The target is an MmcQ/YjbR family DNA-binding protein from Actinomycetota.

Target sequence: MATMTDLDELALALPHATKERDGEGRPAYKVHGKLFCLHRSRRPDAVDPATGERLDDVLMFRVADLDVKELLLSDDRGIYFTTPHFNGYPAVLVRIPELAHLDRGELHDLVAEAWLTRAQKRVAKAWLAENAEG

Starting antibody Fv, with VH and VL each numbered sequentially: VH: QVQLVQSGAEVKKPGASVKVSCKASGYTFTFYYVHWVRQAPGQGLEWMGRIYPNNGLIKYAPRLQDRVTMTRDTSTSTVYMELSSLRSEDTAVYYCARQANGTMDYWGQGTTVTVSS VL: DVVMTQSPLSLPVTLGQPASISCKSSQSVVESNGEAYLNWFQQRPGQSPRRLIYEVDERDSGVPDRFSGSGSGTDFTLKISRVEAEDVGVYYCMQNLEFPDTFGQGTRLEIK

All structures and outcomes here are predictions from computer models of the complex, not measurements.

VH Asn101, in CDR-H3, hydrogen-bonds to the backbone of target Gly88 and rests against Tyr89. What does the swap Asn101Gly do?

It ranks higher than the start and becomes the template, the design on which the next swap is made. The glycine's backbone bonds to that of target Asn87, which suggests that pairing main chains suits this loop better than reaching across with asparagine.

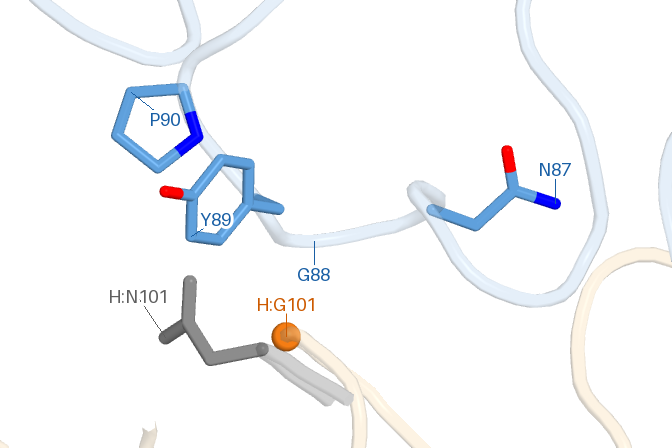
VH Asn101Gly, with the old side chain in gray, the new residue in orange and target Asn87, Gly88 and Tyr89 in blue. Each close-up shows one of several predicted models, with close polar atoms joined by dashes; only those that persist from model to model count as bonds in the text.

VH Gln99 only grazes target Pro84 and His85. How does a negative charge fare here, with Gln99Asp?

The design scores far below the template and is dropped. It has no reliable modelled placement, so contacts cannot explain the result.

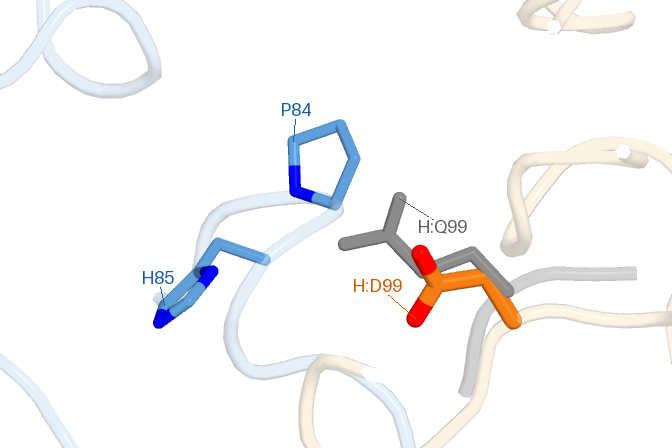
VH Gln99Asp near target Pro84 and His85.

In CDR-H1, VH Tyr32 lies against target Asn87. What follows from Tyr32Ala?

This step ranks lower, and tyrosine stays. Alanine makes no lasting contact, probably because it is too short to reach the target loop.

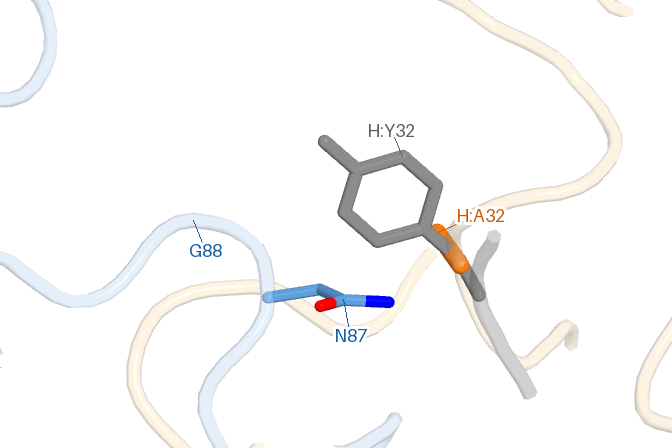
VH Tyr32Ala beside target Asn87 and Gly88.

In CDR-L1, VL Glu35 touches target Leu38 and forms a salt bridge with Arg40, while VL Tyr37 leans on target His85. What about Glu35Ser + Tyr37Leu?

The pair scores below the template and is set aside. Serine only brushes target Leu35, and leucine skims Arg43 and His85. Nearby, VL Glu31 takes over the bridge to target Arg40 but loses its bond to Ser41. Looser packing may be the cost, though neither swap can be blamed alone.

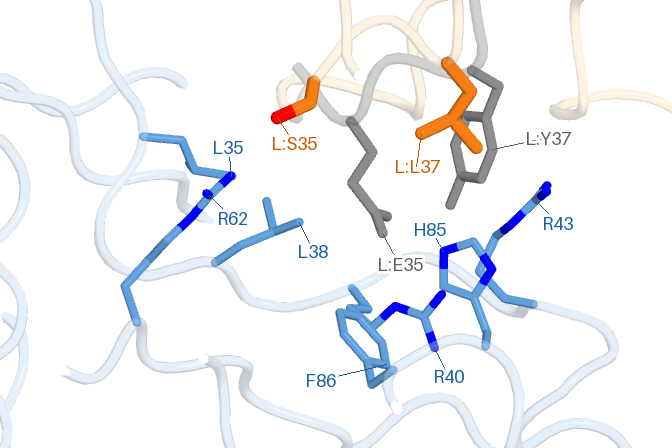
VL Glu35Ser + Tyr37Leu with target Leu35, Leu38, Arg40, Arg43 and His85.

VH Gly101 pairs its backbone with that of target Asn87. How does a long, charged side chain compare, in Gly101Glu?

It ranks about level, so glycine remains. Glutamate makes a main-chain bond with target Gly88 and lies against Tyr89. There is evidently room for a side chain, and the backbone pairing shared by glycine and glutamate may matter more than size.

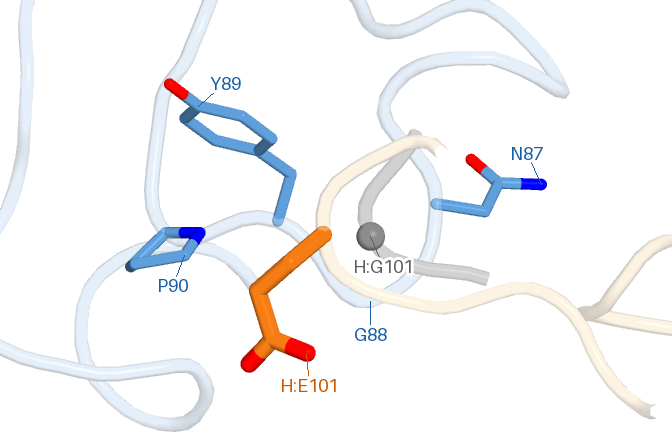
VH Gly101Glu beside target Asn87, Gly88 and Tyr89.

VL Glu58, in CDR-L2, forms a salt bridge with target Arg118. Where does Glu58Trp land?

It ranks far lower, and glutamate is kept. The model finds no dependable arrangement for the complex. One plausible reading is that a bulky, neutral ring cannot replace an acid facing target Arg118 and Lys34.

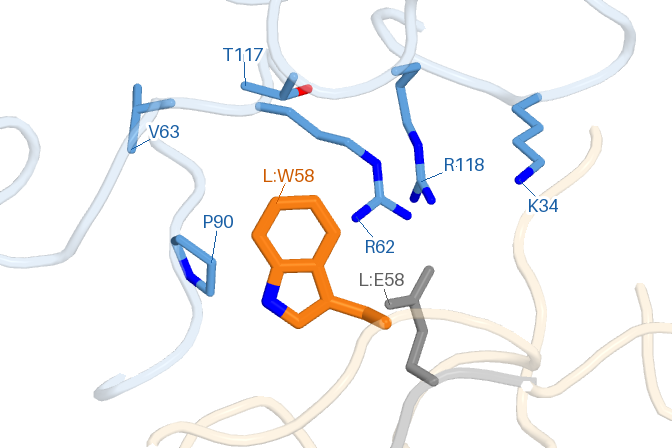
VL Glu58Trp near target Lys34, Arg62 and Arg118.

VH Tyr52, in CDR-H2, sits against target Pro84. What happens with Tyr52Val?

The swap scores far below the template and is discarded. Valine scarcely reaches the proline, and VL Asn33 loses its bond to the backbone of target His39, although VH Gln99 gains one to target His85. Aromatic rings stack well on proline, so losing that fit is the likely cause.

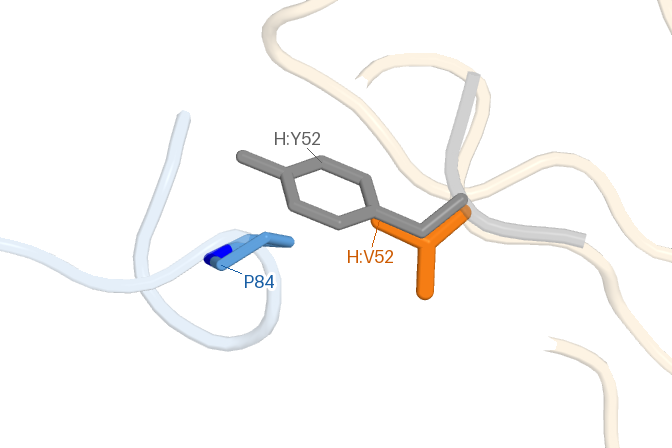
VH Tyr52Val next to target Pro84.

VL Glu35 still touches target Leu38 and pairs with Arg40. What if Glu35Gln removes the charge but keeps the length?

The ranking hardly moves, and the template stands. Glutamine only skims target Leu35, Leu38 and Met60, and the bridge from VL Glu31 to target Arg43 also goes. The Arg40 bridge thus seems dispensable, hinting that the earlier paired swap suffered from serine's shortness or the loss of VL Tyr37.

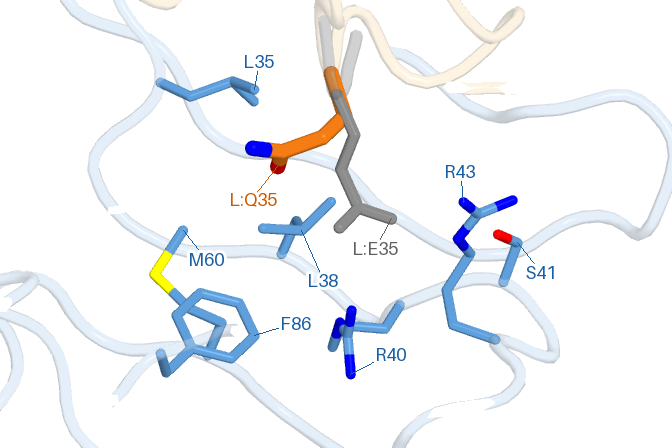
VL Glu35Gln among target Leu35, Leu38, Arg40 and Met60.

VL Leu97, in CDR-L3, hydrogen-bonds through its backbone to target Arg43. What comes of Leu97Lys?

Lysine scores above leucine and joins the template. The backbone bond persists, while VL Glu35 gains hydrogen bonds to target Ser41. The lysine side chain shows no new contact to explain the gain, so the effect may be indirect.

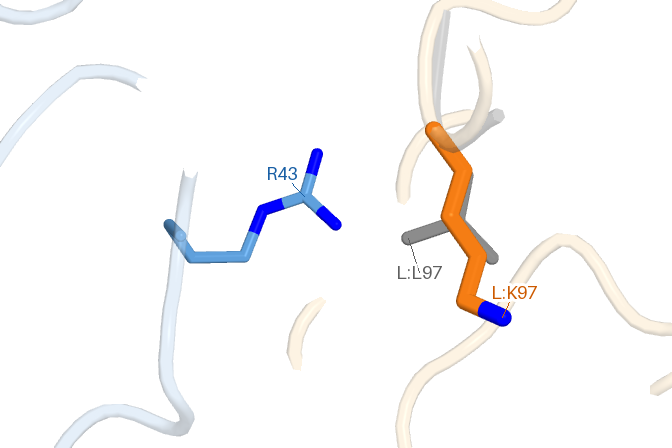
VL Leu97Lys beside target Arg43.

VH Thr103, in CDR-H3, has no consistent contact with the target. Does Thr103Ser change anything?

The two rank about equally, and threonine stays. Serine also keeps clear of the target, so the missing methyl group probably matters little.

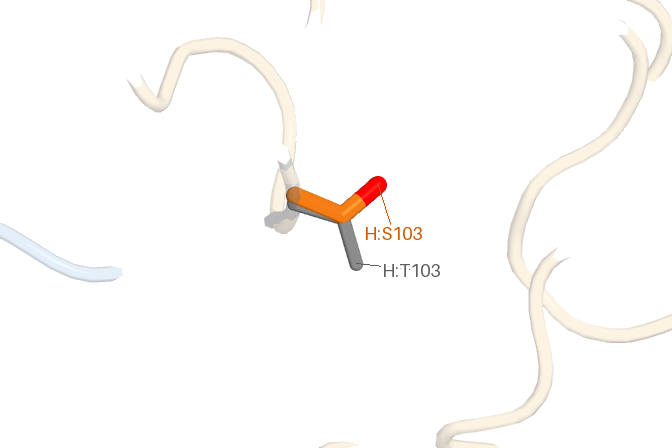
VH Thr103Ser, with no target residue close enough to draw.

VH Gly102 shares a main-chain bond with target His85, while VL Asn33 touches target Asp22 and bonds to the backbone of His39. How does VH Gly102Tyr + VL Asn33Ser fare?

This step ranks higher, and both swaps are carried forward. Tyrosine settles against target His85 and Tyr89, and serine against Arg40. VL Ser32 gains a bond to target Asp22, while VL Glu35 loses those to target Ser41. The added ring packing may help, but this step cannot divide the credit.

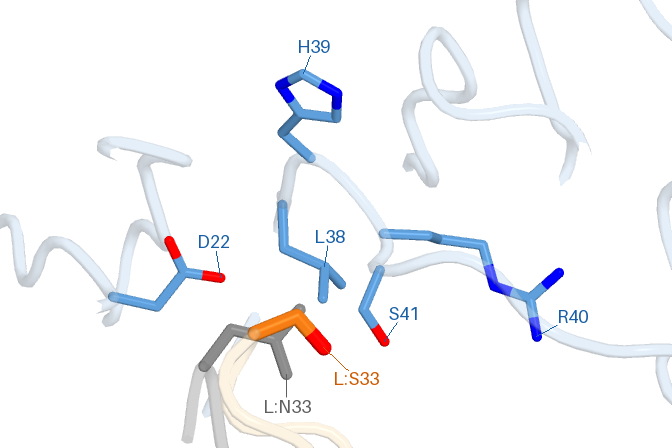
VL Asn33Ser with target Asp22, His39 and Arg40.

VL Ser33 now meets target Arg40, and VL Tyr37 bonds to target Arg43 while lying against it and His85. What is the effect of Ser33Asp + Tyr37Asn?

The pair ranks far lower and is left behind. No trustworthy placement emerges to show why. Both steps that replace VL Tyr37 lose ground, suggesting that its ring matters, but each includes another swap.

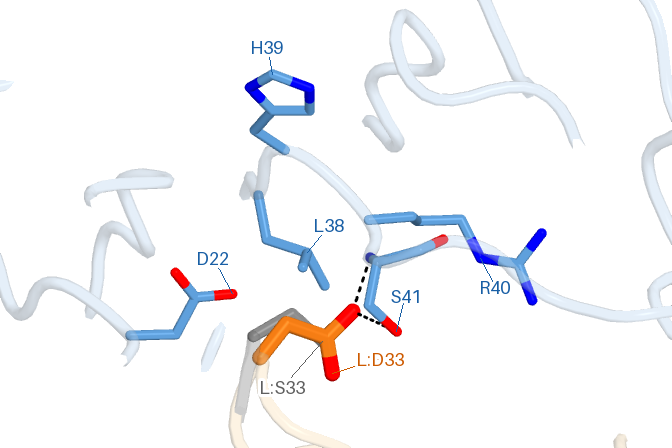
VL Ser33Asp near target Asp22, His39 and Arg40.

VH Tyr102 rests on target His85 and Tyr89. How does Tyr102Asn compare?

It scores below the template, so tyrosine remains. Asparagine touches the same residues and even adds a hydrogen bond to target His85. A broad ring probably suits these aromatic neighbours better than a small amide.

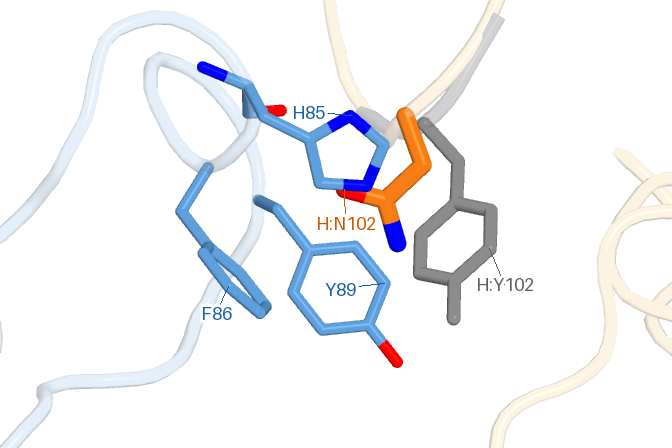
VH Tyr102Asn with target His85, Phe86 and Tyr89.

VH Gln99 makes only glancing contact with target His85. What does a positive charge do, in Gln99Lys?

The design scores about even with the template and is not adopted. Lysine bonds to target His85 and presses against it without a clear benefit. Given the aspartate result, this site seems to tolerate long polar side chains better than a short acid.

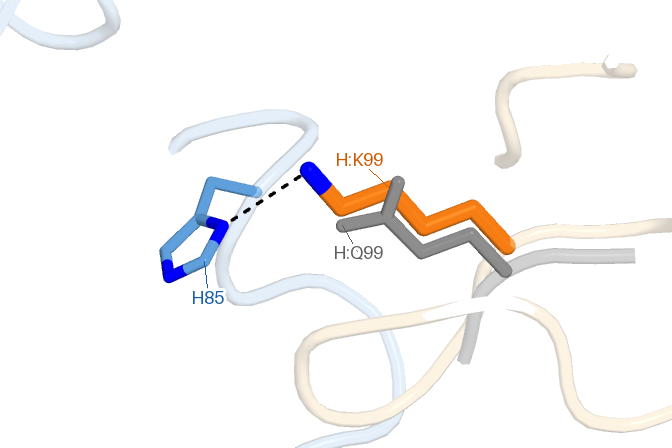
VH Gln99Lys beside target His85.

VH Gln99 therefore still grazes target His85, while VL Asp60, in CDR-L2, has no stable target contact. What about VH Gln99Lys + VL Asp60Ala?

Together they rank higher, and both enter the template. Lysine again bonds to target His85, as does the backbone of VH Gly101, while VL Tyr37 loses touch with that histidine. VH Tyr32 and Ala100 close onto target Gly88. Since lysine alone changes little, Asp60Ala appears to make the difference, by itself or with the lysine. Alanine stays off the target, so its effect is presumably indirect.

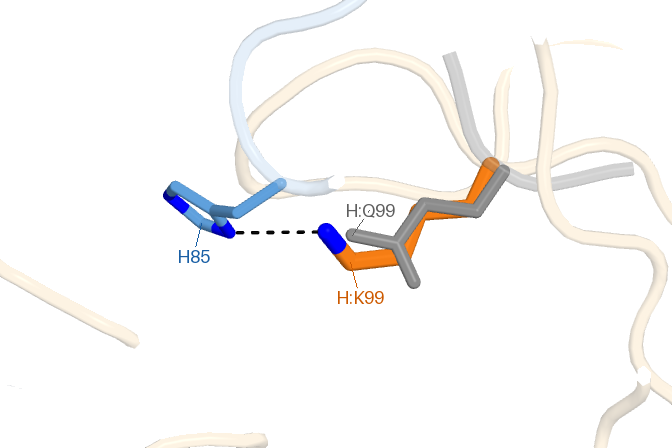
VH Gln99Lys next to target His85.

This last template is the best design overall and ranks far higher than the start, with a confidently predicted interface. It carries VH Gln99Lys + Asn101Gly + Gly102Tyr and VL Asn33Ser + Asp60Ala + Leu97Lys.

Final sequence: VH: QVQLVQSGAEVKKPGASVKVSCKASGYTFTFYYVHWVRQAPGQGLEWMGRIYPNNGLIKYAPRLQDRVTMTRDTSTSTVYMELSSLRSEDTAVYYCARKAGYTMDYWGQGTTVTVSS VL: DVVMTQSPLSLPVTLGQPASISCKSSQSVVESSGEAYLNWFQQRPGQSPRRLIYEVDERASGVPDRFSGSGSGTDFTLKISRVEAEDVGVYYCMQNKEFPDTFGQGTRLEIK

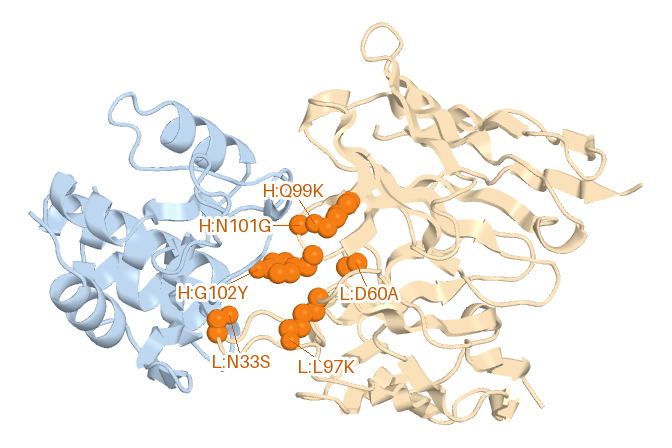
The final complex, with the target pale blue, the binder pale orange and side chains that differ from the start as orange spheres.

The predictions favor a binder that surrounds the target's Pro84 to Tyr89 stretch with aromatic rings. VH Tyr52 and the untested Tyr33 cover target Pro84, VH Tyr32 covers target Asn87 and Gly88, and VH Tyr102 meets target His85, Phe86 and Tyr89. VH position 101 does best with a residue that pairs backbones with the target, as glycine and glutamate do, and VH position 99 accepts glutamine or lysine.

Opposite the target's basic residues, the models favor keeping VL Glu58 against target Lys34 and Arg118, and probably VL Tyr37 against target Arg43. VL Glu31, Glu35 and Asp57 add salt bridges, though glutamine serves about as well at position 35. Lysine at VL position 97 and, alongside VH Lys99, alanine at VL position 60 are favored without direct side-chain contacts.

The swaps to avoid are those that shrink the contacting tyrosines, put aspartate at VH position 99 or replace VL Glu58 with a bulky neutral ring. An extra hydrogen bond alone is no assurance of better predicted binding.